Engineer: The target is peptidyl-prolyl cis-trans isomerase A from Escherichia coli O157:H7: AKGDPHVLLTTSAGNIELELDKQKAPVSVQNFVDYVNSGFYNNTTFHRVIPGFMIQGGGFTEQMQQKKPNPPIKNEADNGLRNTRGTIAMARTADKDSATSQFFINVADNAFLDHGQRDFGYAVFGKVVKGMDVADKISQVPTHDVGPYQNVPSKPVVILSAKVLP

The starting nanobody, numbered sequentially along its chain, is: EVQLVESGGGLVQPGGSLRLSCAASGFTLSKFVMSWVRQAPGKGLEWIGRIKIDGSTSYNPSLKSLVTISRDNSKNTLYLQMNSLRAEDTATYYCARDSPIPISGDFDFDIWGQGTTVTVSS

Analyst: All structures and outcomes here are computed, with predicted complexes scored at their interface and nothing measured.

Engineer: What does I101->Y do in the binder's CDR3?

Analyst: The mutant is superior by the score and becomes the baseline. Tyrosine keeps the backbone hydrogen bond to target R48 and contacts with R118 and Y122. It trades target L113 for F112 and hydrogen-bonds to R118, so its longer reach may suit this patch.

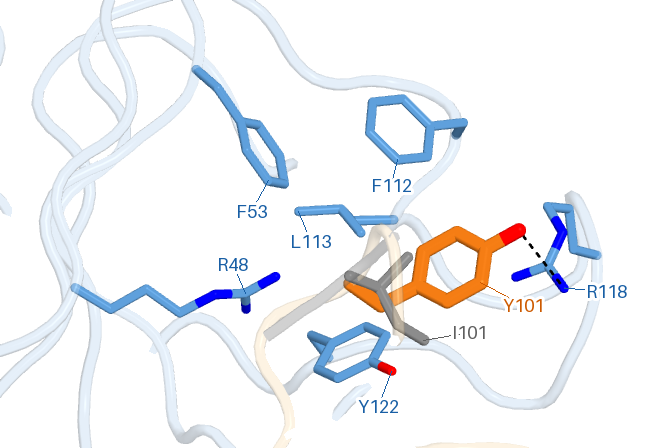
I101->Y near target F112, R118 and Y122, with the old side chain gray, the new one orange and target residues blue. Throughout, dashed lines are the polar contacts of just the one model drawn; the description keeps to bonds found in a majority of the models.

Engineer: And V33->T, in CDR1?

Analyst: It scores about the same, so valine stays. Valine rests against target Q150, which the similarly sized but more polar threonine only grazes.

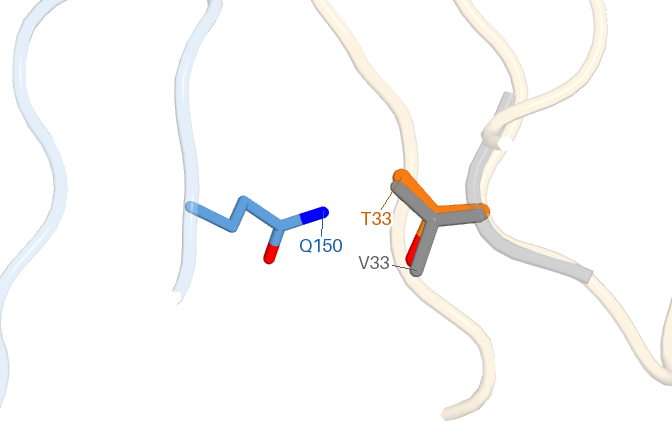
V33->T beside target Q150.

Engineer: What about D108->G, in CDR3?

Analyst: The score is level, and aspartate remains. Glycine gives up a salt bridge to target R48 and contact with Y149, suggesting that neither is essential.

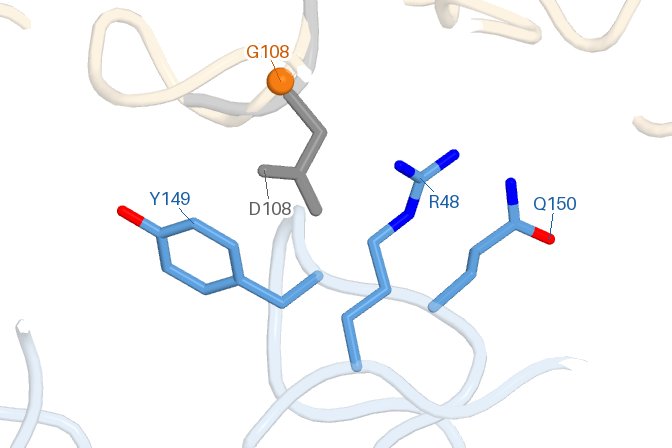
D108->G near target R48, Y149 and Q150.

Engineer: How does P102->V fare in the same loop?

Analyst: It ties with the baseline and is not kept. Proline nestles among target F53, A91, F104, L113 and Y122, with a backbone hydrogen bond to R92. Valine loses these, but the loop makes new backbone bonds to target R48 and R118, which may compensate.

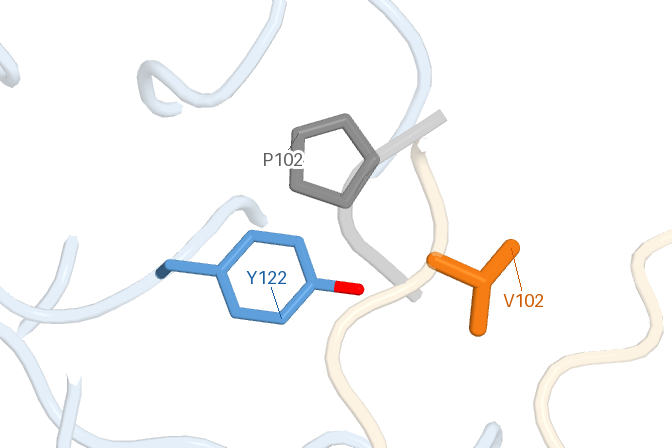
P102->V near target Y122, with the old binder laid onto the new pose.

Engineer: What happens with F107->W, further along CDR3?

Analyst: By the score it is inferior, so phenylalanine stays. Both rings lie against target P148 and Y149, and tryptophan adds a hydrogen bond to Y149. However, binder V33 loses contact with target Q150, and binder D108 with Y149. The larger ring may unsettle its neighbors.

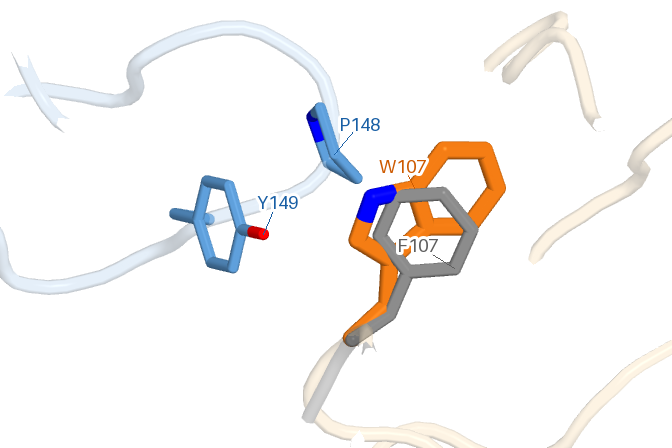
F107->W beside target P148 and Y149.

Engineer: And P102->W + D108->V?

Analyst: This mutant is far inferior and is dropped. Tryptophan leaves proline's hydrophobic pocket for target R118, valine loses the salt bridge to target R48, and binder S99 loses its backbone bond to R48. The ring may be too large for the pocket, though neither substitution is tested alone.

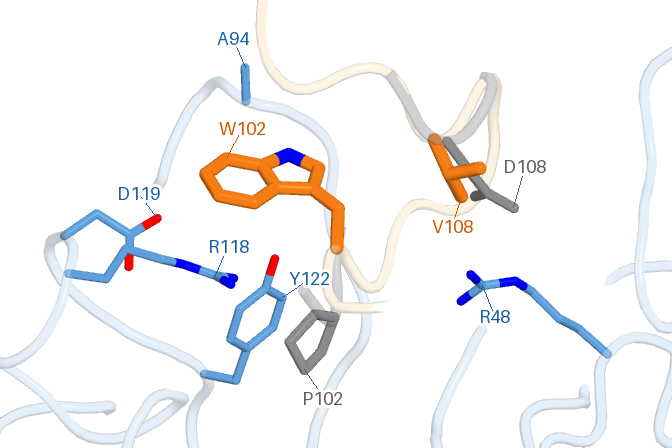
P102->W + D108->V near target R48, R118 and Y122, with the old binder laid onto the new pose.

Engineer: What about V33->T + D98->S + Y101->F, across CDR1 and CDR3?

Analyst: The combination is superior, and all three enter the baseline. Binder T33 touches target Q150, while serine gives up aspartate's hydrogen bond to it. Phenylalanine still meets target F112 and R118, without tyrosine's hydrogen bond to R118 or contact with Y122. These contacts don't explain the gain, and no single substitution can take credit.

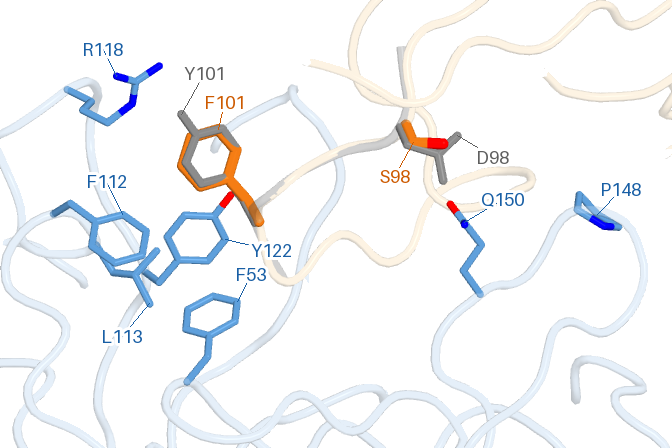
D98->S + Y101->F near target F112, R118 and Q150.

Engineer: How does F101->E compare?

Analyst: It scores as inferior, so F101 stays. Glutamate forms a salt bridge with target R118 and a hydrogen bond to Y122, but leaves F112 and approaches the negatively charged D119. Repulsion and lost hydrophobic contact may outweigh the new bonds.

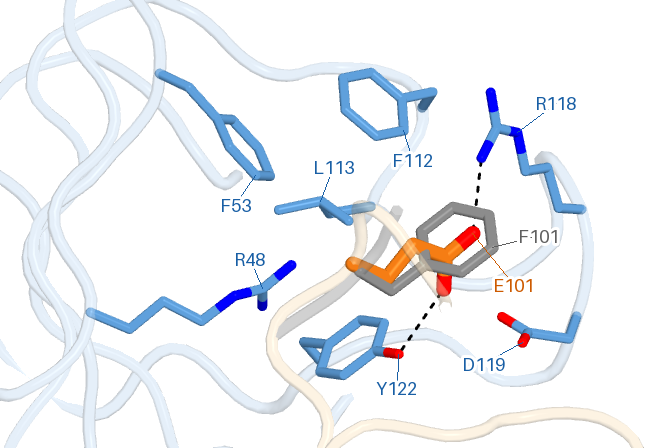
F101->E among target F112, R118, D119 and Y122.

Engineer: And S104->E, also in CDR3?

Analyst: There is no clear change, and serine is retained. Glutamate keeps the backbone bond to target R92 and adds hydrogen bonds to T100 and Q102, but loses A91. Binder F101 also shifts from target F112 toward L113 and Y122, so gains and losses may cancel.

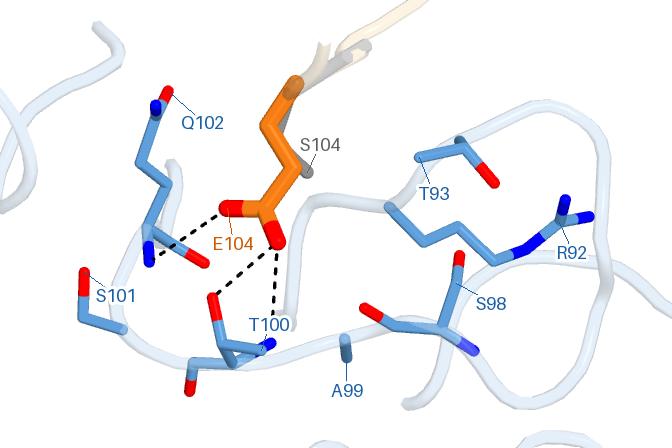
S104->E near target R92, T100 and Q102.

Engineer: What does I103->D + S104->Q do?

Analyst: The pair is superior by the score and is carried forward. Aspartate keeps the backbone bond to target Q56 and exchanges isoleucine's contact with T93 for a hydrogen bond to Y122. Glutamine adds hydrogen bonds to target T100 and the backbone of target S98. This mutant alone cannot separate their contributions.

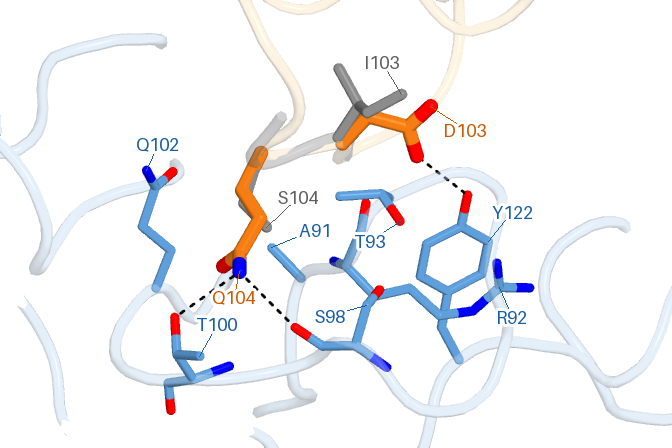
I103->D + S104->Q near target T93, S98, T100 and Y122.

Engineer: What about D103->T from there?

Analyst: The two score alike, so aspartate stays. Threonine replaces the hydrogen bond to target Y122 with one to the backbone of R92, apparently an even exchange.

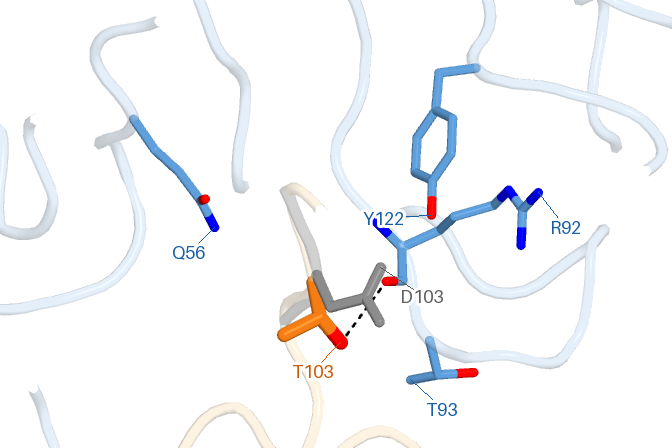
D103->T near target Q56, R92 and Y122.

Engineer: And Q104->H?

Analyst: It matches the baseline and is not adopted. Histidine preserves glutamine's contacts with target A91, R92, S98 and Q102 but lacks the hydrogen bond to T100, which therefore seems to contribute little.

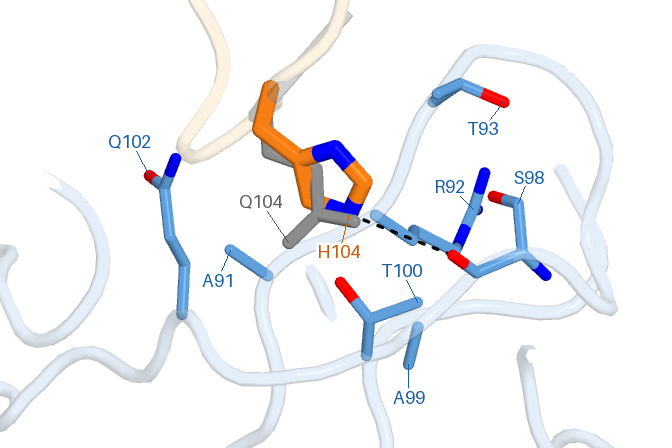
Q104->H near target R92, S98, T100 and Q102.

Engineer: How does F101->I, restoring the starting residue, fare?

Analyst: It is far inferior by the score, and phenylalanine remains. Isoleucine touches target L113 and Y122 instead of F112 and R118, while binder P102 and D103 both lose their contacts with Y122. Branching close to the backbone may limit its reach and disturb the loop.

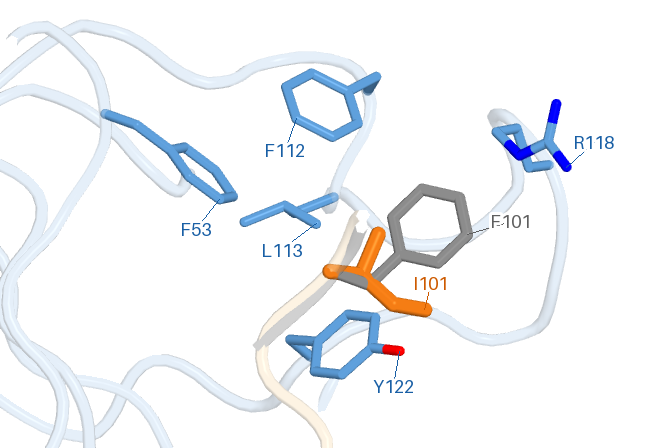
F101->I among target F112, L113, R118 and Y122.

Engineer: And Q104->S, also restoring the starting residue?

Analyst: This mutant is superior and becomes the baseline. Serine keeps the contacts with target A91, R92 and Q102, trading hydrogen bonds to target S98 and T100 for an additional one to the R92 backbone. That short-range bond may suit this version of the loop. The design now differs from the triple mutant only by I103->D, which shows that aspartate improves the score over isoleucine.

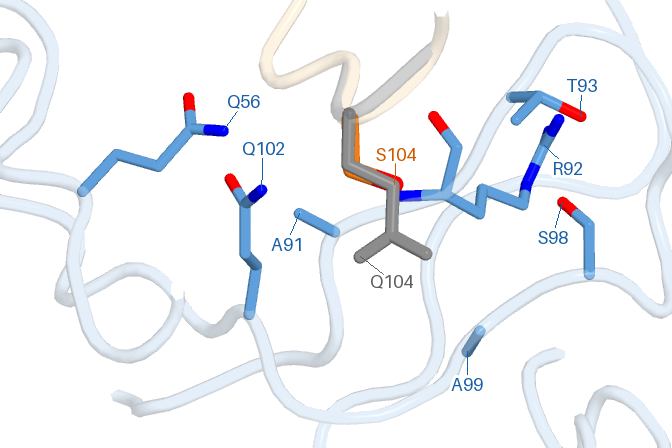
Q104->S near target A91, R92, S98 and Q102.

Engineer: What does F101->L do?

Analyst: The score holds about steady, so F101 stays. Leucine maintains contact with target F112 and R118 and adds Y122. An aromatic ring seems unnecessary if a hydrophobic side chain reaches this patch.

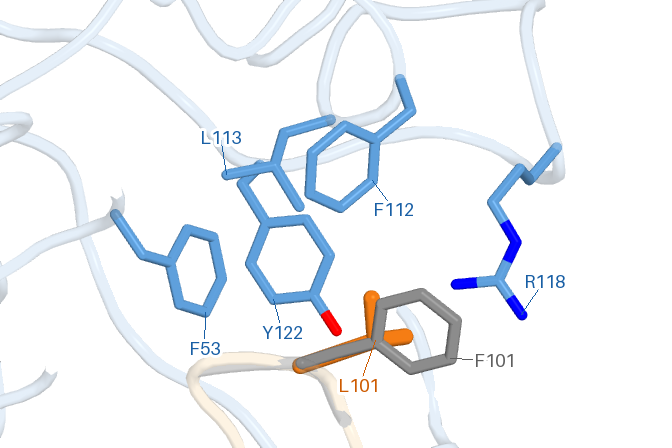
F101->L among target F112, R118 and Y122.

Engineer: And D103->Y?

Analyst: It is on a par with the baseline, which keeps aspartate. Tyrosine loses the hydrogen bond to target Y122 but lies along T93 and A94, bonding to the A94 backbone. Aspartate, threonine and tyrosine each find a side-chain hydrogen bond, which may be their advantage over isoleucine.

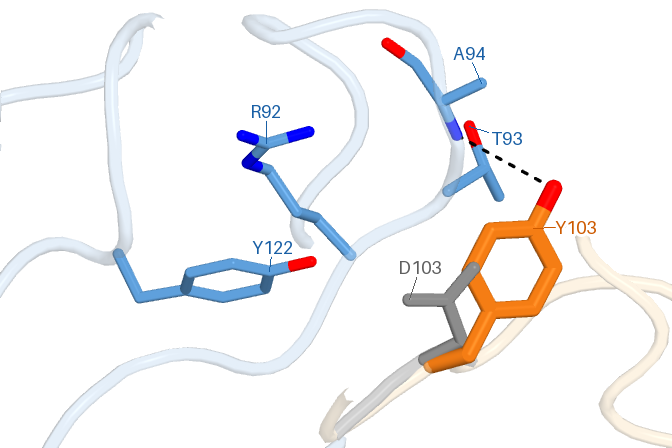
D103->Y near target T93, A94 and Y122.

Engineer: Which design is best overall?

Analyst: The one carrying V33->T + D98->S + I101->F + I103->D. It is far superior to the start by the score, and its interface is predicted with confidence. Its sequence is: EVQLVESGGGLVQPGGSLRLSCAASGFTLSKFTMSWVRQAPGKGLEWIGRIKIDGSTSYNPSLKSLVTISRDNSKNTLYLQMNSLRAEDTATYYCARSSPFPDSGDFDFDIWGQGTTVTVSS

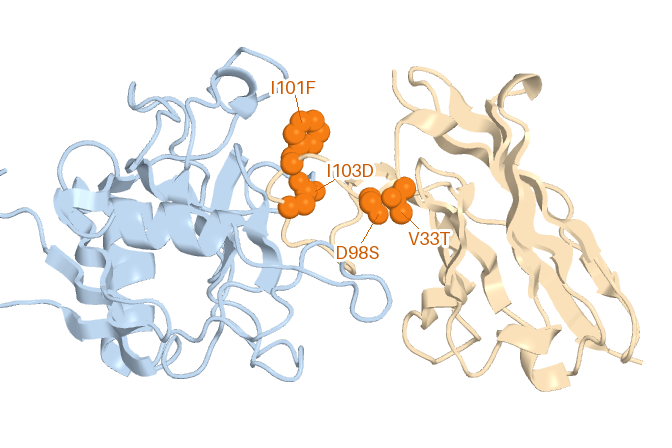
The whole final complex, with the target pale blue, the binder pale orange and side chains that differ from the start as orange spheres.

Engineer: What does this target want from a binder?

Analyst: The predictions favor a CDR3 whose backbone hydrogen-bonds to target R48, Q56 and R92. At binder position 101 they prefer phenylalanine, leucine or tyrosine, reaching target F112 and R118. Proline at 102 fills the hydrophobic pocket around target F53, F104 and L113, although valine scores similarly with different contacts. Position 103 does best with a side chain that can hydrogen-bond, charged or not. Beside D103, serine at 104 is preferred to glutamine.

A second patch is modelled around target residues 145 to 150. Binder R50 and K52 pair with target D145, and framework W47 covers target G147 and P148, though these binder positions are untested. Binder F107 lies against target P148 and Y149.

The predictions disfavor isoleucine or glutamate at 101, tryptophan at 107, and tryptophan at 102 combined with valine at 108. They do not reliably reward extra hydrogen bonds or salt bridges, so each new bond should be weighed against the contacts it displaces.